The target is an HTH luxR-type domain-containing protein from Streptosporangiaceae.

Target sequence: MVDALRALFEALWARATPLRYPPGAVQVLRLASQGLCDETISRVLNLSVRTVRTRSAEAMSELGVQSRFQAGVEATRRGWL

Starting antibody Fv (heavy chain H: and light chain L:, each numbered sequentially): VH: QVQLQQSGPELVRPGASVKMSCKASGYTFDEYNMHWVKQRPGQALEWIGMIEADSGSATLNQKFRGKATLNVDKSSNTAYMQLSSLTSEDSAVYYCARGGLGLAYWGQGTTLTVSS VL: DIQMTQSPASLSASVGETVTITCRASENVNKWLTWYQQKQGKSPQLLVYNANNLAEGVPSRFSGSGSGTQFSLKINSLQPEDFGGYFCQHFQRYPLTFGGGTKLEVK

The predicted pose of the binder on its target:
């Protein structure tokens, strides 16, 4: 596996991701930004609640924020949402 | 490529129990919920329940409480459903389905025939 | 439990016709509604998720619409492979429930 290619892909993805191709973490974040709780996101995406929380944390880490409010603002600014 | 391979058909007598399996491949097994669905010939689908593959926590349709038991084995990427106290009403095709956007991936079905 | 009432139960149509199948929920399910196709003897296949999004590989002659309690699946210009069973299902809350189904038969 080429770690440099993976890192480049993820960086490009984070900056200008079109809404039609969200990564799993961005999809969880989109629903969370609409006000859905983790249990509803779990049901709609058919993920375990733990996975929803993990992907939410991954999205916030990628955005460099520490709250869902900050994540919604930053994701919108980057065109993720 | 996501695949769900179910165990083969079962012919059992009333009062028995049966355990059927659903082996998953092509994805991270413990990230997704596994659903079980019943379909009697010529009839609508009935949701039996789902199990979280990471925790083993199951949610059952109340209609199937005491009838169905759901389990997973993370080491073999396999979900199991046991049906107990079988009657002719349990004769059906049983599907496992992995969630996603909708129930996007279905096993081929396991036919259960309960006959005296 | 949320009851899903699907109509018609059966429908006869010719190749090239346009048909519409409806699904009514007994309470609000927002947009969390899916449509499946099931050919005789086969597993269900996802057609539409979240009311109006086509699953990958589904022809554009299929379209879903609706929200809340009223939903429709439209099939434009029927093809021979479109005949079979159709089911709706919601993801609003457990238990998940399916519509009673629509059998689409060639006239």
């Amino acid at each position: 596996m080429v770690d440099a290619l993976r890192a480049l892909f993820e960086a490009l993805w984070a900056r200008a991701t079109p809404l039609r191709y969200p990564p799993g973490a961005v999809q969880v974040l989109r629903l969370a930004s609409q006000g859905l709780c983790d249990e509803t996101i779990s049901r709609v995406l058919n993920l375990s609640v733990r996975t929803v929380r993990t992907r939410s944390a991954e999205a916030m880490s990628e955005l460099g924020v520490q709250s869902r409010f900050q994540a919604g603002v930053e994701a919108t600014r980057r065109g993720w949402l | 490529q996501v695949q769900l391979q179910q165990s083969g058909p079962e012919l059992v007598r009333p009062g028995a129990s049966v355990k059927m399996s659903c082996k998953a491949s092509g994805y991270t097994f413990d990230e997704y919920n596994m659903h079980w669905v019943k379909q009697r010939p010529g009839q609508a689908l009935e949701w039996i329940g789902m199990i979280e593959a990471d925790s083993g926590s199951a949610t059952l349709n109340q209609k199937f409480r005491g009838k169905a038991t759901l389990n997973v084995d993370k080491s073999s990427n396999t979900a199991y459903m046991q049906l107990s106290s079988l009657t002719s009403e349990d004769s059906a095709v049983y599907y496992c389905a992995r969630g996603g956007l909708g129930l996007a991936y279905w096993g081929q079905g396991t036919t259960l025939t309960v006959s005296s | 439990d949320i009851q899903m009432t699907q109509s018609p139960a059966s429908l006869s149509a010719s190749v090239g016709e346009t048909v519409t199948i409806t699904c009514r929920a007994s309470e609000n399910v927002n947009k969390w509604l899916t449509w499946y196709q099931q050919k005789q003897g086969k597993s269900p296949q996802l057609l539409v998720y979240n009311a109006n999004n086509l699953a990958e590989g589904v022809p554009s002659r299929f379209s879903g619409s609706g929200s809340g309690t009223q939903f429709s699946l439209k099939i434009n210009s029927l093809q021979p492979e479109d005949f079979g069973g159709y089911f709706c299902q919601h993801f609003q809350r457990y238990p998940l429930t399916f519509g009673g189904g629509t059998k689409l038969e060639v006239k």

Every structure and every effect on binding described here comes from computation, not experiment.

## Step 1: H:Gly102→Ala

With H:Gly102→Ala, the predicted interaction with the target suffers. The glycine, in CDR-H3, hydrogen-bonds through its backbone to the target's Asn46, while the alanine variant cannot be placed reliably. There may be no room for even a methyl group here, so glycine stays.

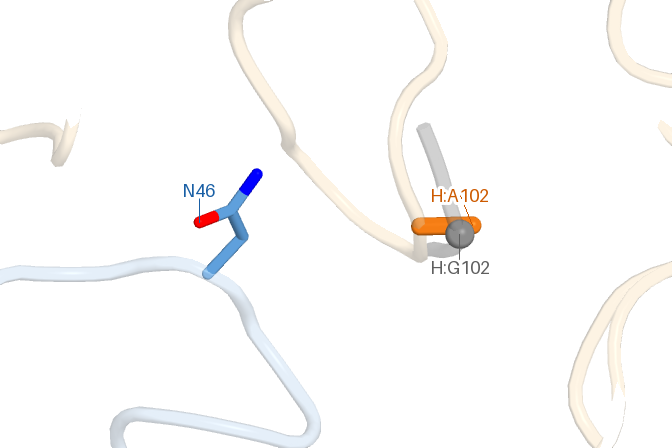
H:Gly102→Ala near the target's Asn46, with the old side chain in gray, the new one in orange and target residues in blue. These views use one predicted model apiece and draw its polar contacts as dashes; a bond that most other predictions lack is treated as absent in the text.

## Step 2: H:Glu52→Asp

The H:Glu52→Asp variant is predicted to far outperform the starting design. Both side chains rest against the target's Ser48, but aspartate also hydrogen-bonds to the backbone of Val49. Being one carbon shorter probably puts its carboxylate in the right place.

Nearby, H:Asp54 loses its hydrogen bond to Ser48, while H:Asp30 gains one and H:Asn33 reaches the backbone of the target's Ser42. L:Leu96 also meets the target's Arg43. The edit carries forward.

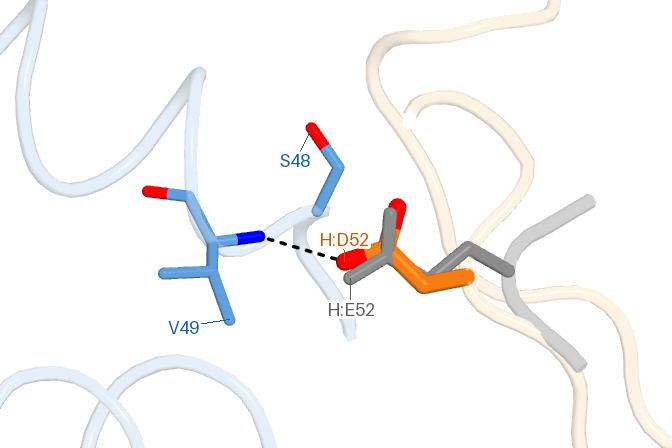
H:Glu52→Asp beside the target's Ser48 and Val49.

## Step 3: H:His35→Thr, L:Phe91→Gln and L:Gln92→Tyr

For these three edits together, the model expects binding to fall sharply. H:His35 had hydrogen-bonded to the target's Asn46, and both CDR-L3 residues to Arg43 through their backbones. The variant's position on the target is uncertain. Threonine may be too short to replace histidine, but no single edit can be blamed, and none is kept.

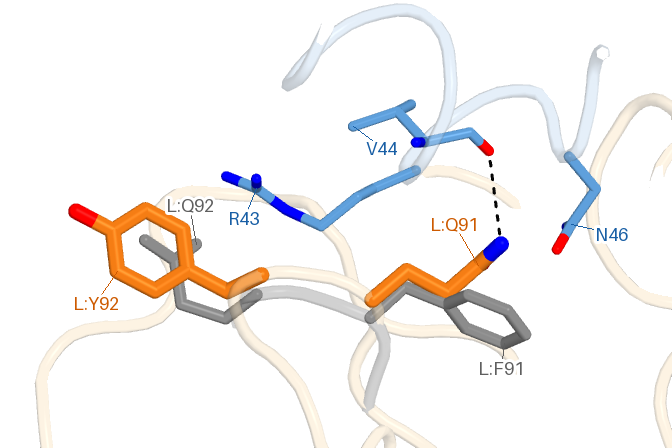
L:Phe91→Gln and L:Gln92→Tyr with the target's Arg43, Val44 and Asn46.

## Step 4: H:Asp54→Glu, H:Gly99→Ser and H:Gly100→Lys

The modelled interaction suffers badly with this combination, which is discarded. Beforehand, H:Asp54 forms a salt bridge with the target's Arg50, H:Gly99 grazes Asn46, and the H:Gly100 backbone hydrogen-bonds to it. Afterward there is no trustworthy structure to inspect. Side chains in place of the glycines might crowd Asn46, though the longer acid could also contribute.

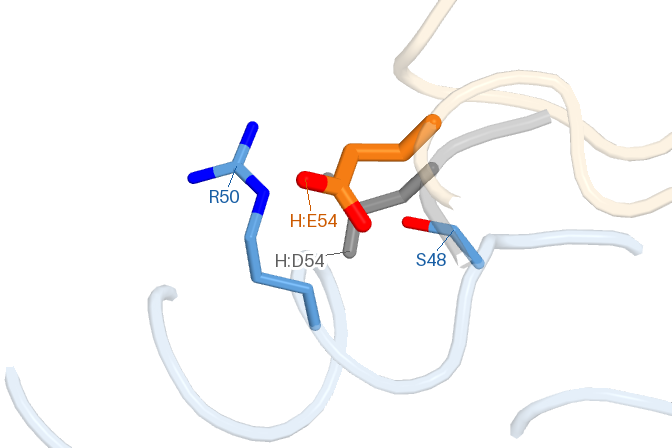
H:Asp54→Glu near the target's Ser48 and Arg50.

## Step 5: H:Leu101→Trp

With H:Leu101→Trp, the binder is predicted to outperform the best design so far. Leucine only brushes the target's Leu45, whereas tryptophan lies against Leu31, Val44 and Leu45. Its broad ring likely covers a hydrophobic patch that leucine mostly leaves bare. The tryptophan joins H:Asp52 in the design.

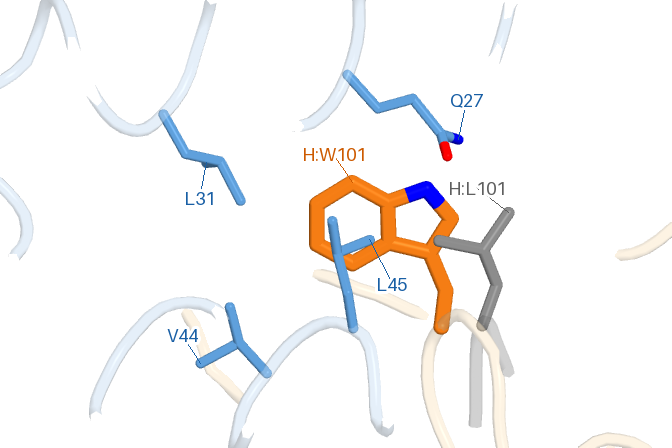
H:Leu101→Trp among the target's Gln27, Leu31, Val44 and Leu45.

## Step 6: L:Tyr94→Leu

For L:Tyr94→Leu, expected binding drops steeply. Both residues touch the target's Arg43, but leucine lacks the aromatic face that pairs well with arginine's flat, charged tip, a plausible cause. Although L:Phe91 now leans on Arg43, L:Leu96 loses that contact and H:Asn33 loses its bond to the target's Ser42 backbone. Tyrosine stays.

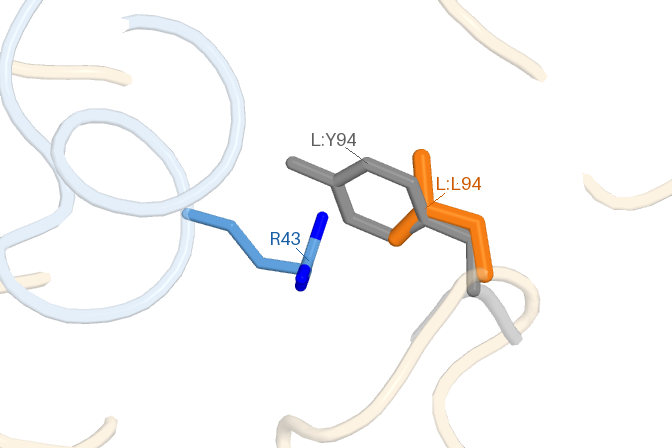
L:Tyr94→Leu next to the target's Arg43.

## Step 7: L:Gln92→Glu

The predicted interaction is essentially unaffected by L:Gln92→Glu, and the edit is left behind. An acid near the target's Arg43 might seem attractive, but glutamate makes only the backbone hydrogen bond that glutamine did. Elsewhere, H:Asp30 loses a salt bridge to the target's Arg50, apparently at little cost.

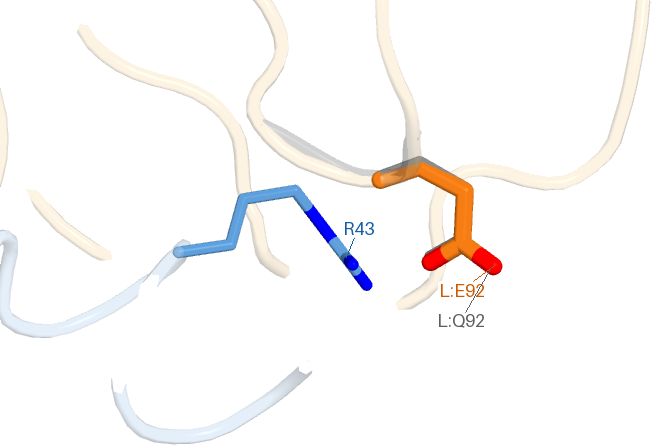
L:Gln92→Glu beside the target's Arg43.

## Step 8: H:Leu103→His, L:Tyr49→Phe and L:Gln92→Gly

With these three edits, the binder outperforms the best design so far in the model, and all are carried forward. Neither H:Leu103 nor the framework residue L:Tyr49 had a lasting contact with the target. Now the histidine meets the target's Tyr21, and the phenylalanine lies against Arg20 and Tyr21. L:Gly92 preserves the backbone bond to Arg43.

H:Trp101 trades its contact with the target's Leu31 for a hydrogen bond to the Arg20 backbone. The backbones of H:Gly99 and H:Asn33 gain bonds to Asn46, while H:Gly100 loses its own and H:Asn33 releases the Ser42 backbone. Engaging the target's Arg20–Tyr21 loop may explain the gain, but the credit cannot be divided among the edits.

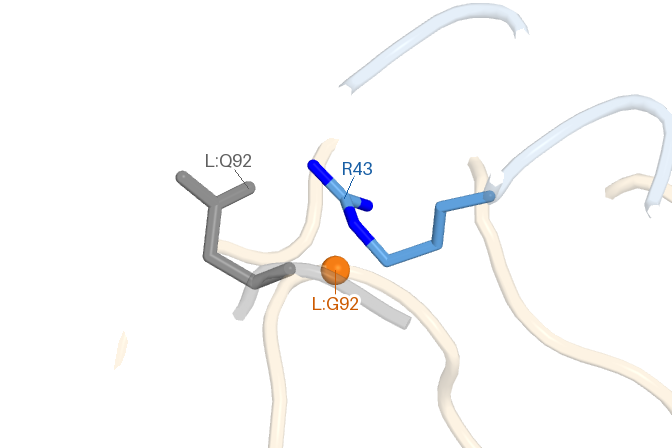
L:Gln92→Gly beside the target's Arg43.

## Step 9: L:Phe91→Leu

For L:Phe91→Leu, the model expects binding to hold. Leucine keeps the backbone hydrogen bond to the target's Arg43 but gives up the ring's contact with Val44, which suggests that this contact adds little. The design retains phenylalanine.

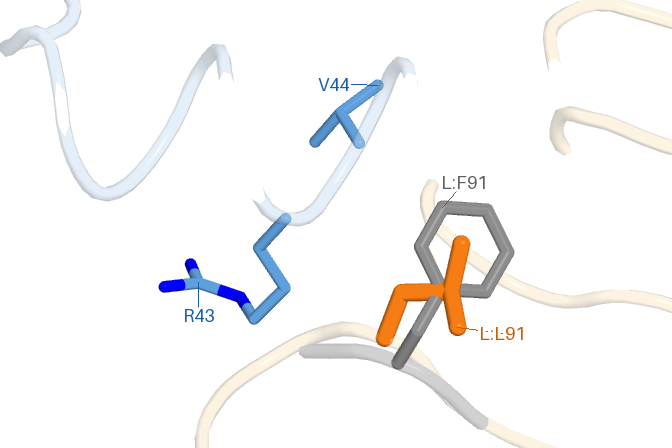
L:Phe91→Leu with the target's Arg43 and Val44.

## Step 10: L:Gly92→Leu

The computed interaction weakens with L:Gly92→Leu. This position still hydrogen-bonds to the target's Arg43, but the neighboring L:Phe91 no longer does. Glutamine and glutamate served about equally in the earlier design, so glycine need not be essential; the branched, hydrophobic leucine may simply disturb the loop. Glycine stays.

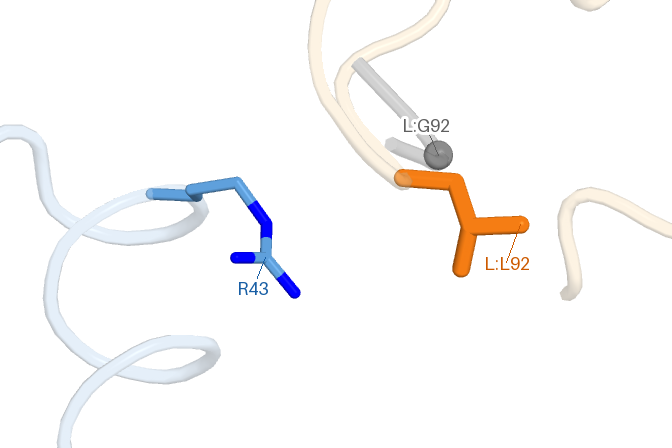
L:Gly92→Leu next to the target's Arg43.

## Step 11: L:Phe91→Tyr

The L:Phe91→Tyr variant is predicted to perform like the best design so far and is not adopted. Tyrosine keeps both the backbone bond to the target's Arg43 and the contact with Val44, and its hydroxyl finds no target partner. H:His103 slips away from the target's Tyr21 with no evident penalty.

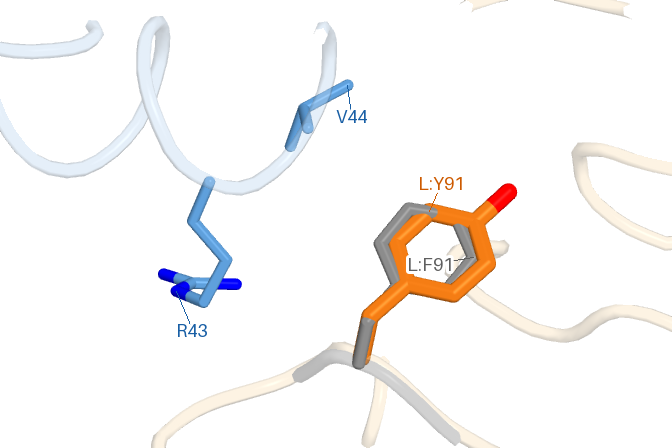
L:Phe91→Tyr with the target's Arg43 and Val44.

## Step 12: H:Asn33→Val, H:Asp52→Ser and L:Phe91→Ser

For this trio, the model expects a large fall in binding. H:Val33 keeps the backbone bonds to the target's Asn46 but loses asparagine's packing there and its bonds to Ser42 and Leu47. H:Ser52 hardly reaches the target's Ser48 and loses the Val49 bond. L:Ser91 still bonds to the target's Arg43 and lies against it in place of Val44.

Other contacts shift too: H:Glu31 and H:Asp54 gain hydrogen bonds, while H:Asp30 and H:Trp101 lose theirs. Removing the aspartate that helped in step 2 is a likely contributor, though it is not isolated here. All three edits are dropped.

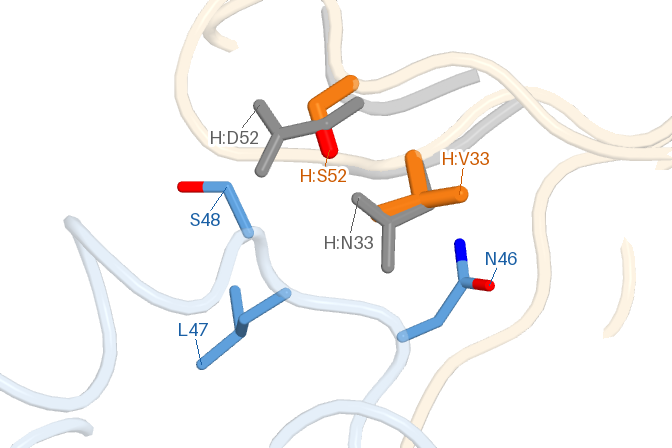
H:Asn33→Val and H:Asp52→Ser near the target's Asn46, Leu47 and Ser48, with the old binder laid onto the new pose.

## Step 13: L:Leu96→Asp

L:Leu96→Asp leaves the predicted interaction about the same. Leucine only skims the target's Arg43, and aspartate makes no persistent target contact. An opposite charge nearby does not guarantee a salt bridge, and the design keeps leucine.

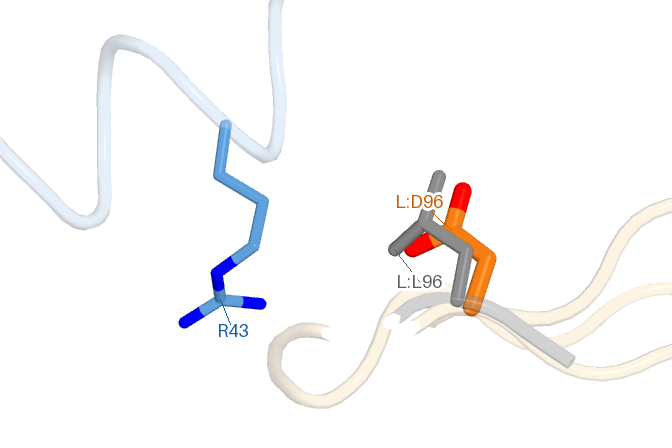
L:Leu96→Asp near the target's Arg43.

## Step 14: H:Asp30→Trp, H:Asn33→Leu and L:Arg93→Trp

In the model, this variant performs much like the best design so far, which stays unchanged. H:Trp30 keeps the backbone bond to the target's Ser48 and rests against Arg50 in place of the salt bridge. H:Leu33 keeps the backbone bonds to the target's Asn46 and nestles against Asn46 and Leu47, without asparagine's side-chain hydrogen bonds. L:Trp93, like the arginine, scarcely meets the target's Arg43. New packing may be offsetting lost polar contacts.

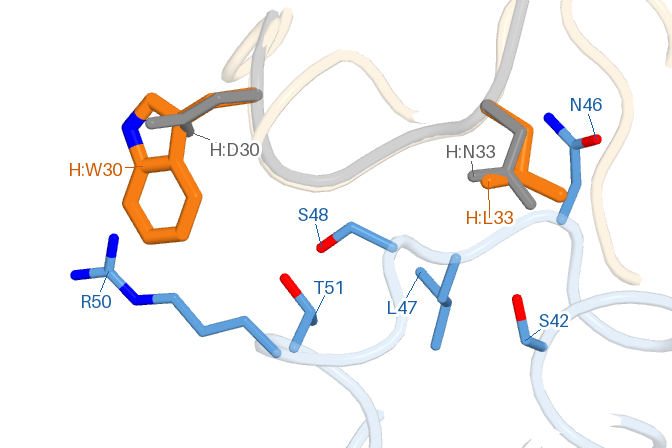
H:Asn33→Leu and H:Asp30→Trp with the target's Ser42, Asn46, Leu47, Ser48, Arg50 and Thr51.

## Step 15: H:Asp30→Ala

For H:Asp30→Ala, expected binding holds steady. Alanine loses the salt bridge to the target's Arg50 but keeps the backbone bond to Ser48. As in steps 7 and 14, this salt bridge seems dispensable, perhaps because H:Asp54 also pairs with Arg50. The edit is not kept.

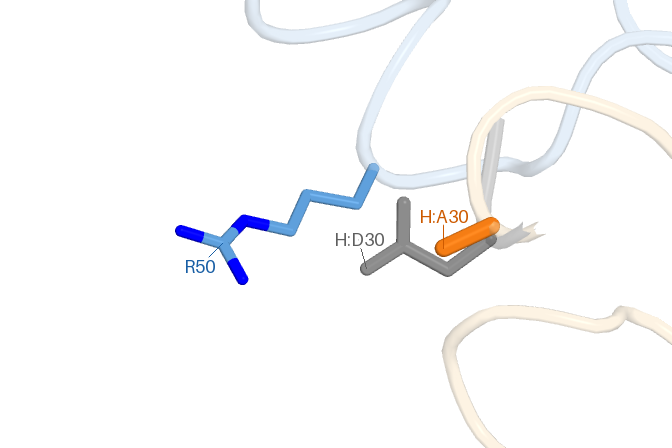
H:Asp30→Ala near the target's Arg50.

## What this target wants

The best design overall comes from step 8 and carries H:Glu52→Asp, H:Leu101→Trp, H:Leu103→His, L:Tyr49→Phe and L:Gln92→Gly. It is predicted to bind far better than the start, with a confidently modelled interface.

Final design: VH: QVQLQQSGPELVRPGASVKMSCKASGYTFDEYNMHWVKQRPGQALEWIGMIDADSGSATLNQKFRGKATLNVDKSSNTAYMQLSSLTSEDSAVYYCARGGWGHAYWGQGTTLTVSS VL: DIQMTQSPASLSASVGETVTITCRASENVNKWLTWYQQKQGKSPQLLVFNANNLAEGVPSRFSGSGSGTQFSLKINSLQPEDFGGYFCQHFGRYPLTFGGGTKLEVK

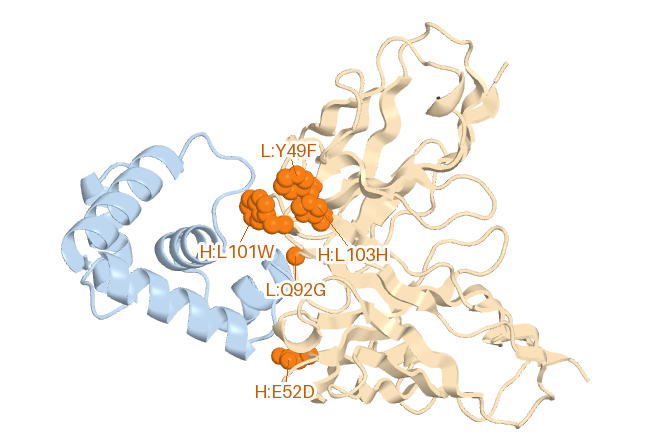
The final complex, with the target in pale blue, the binder in pale orange and side chains that differ from the start as orange spheres.

The predictions favor a close fit to the target's Asn46–Ser48 loop, held by H:His35, H:Asn33 and the backbones of CDR-H1 and CDR-H3. Beside it, they favor a short acid at H:52 to reach the target's Val49 backbone. H:Glu31 and H:Asp54 supply acidic partners for the target's Arg55 and Arg50.

They also favor aromatic side chains: tyrosine at L:94 against the target's Arg43, and tryptophan at H:101, which ends up against Tyr21, Gln27 and Leu45. H:His103 and L:Phe49, favored as a set with L:Gly92, extend the interface over the target's Arg20–Tyr21 loop, which CDR-L2 also contacts.

H:30 and L:91 bond through their backbones and tolerate some variety, while acids at L:92 or L:96 bring no predicted gain. The predictions argue against leucine at L:92 or L:94, against a side chain at H:102 and, less certainly, against replacing the other CDR-H3 glycines.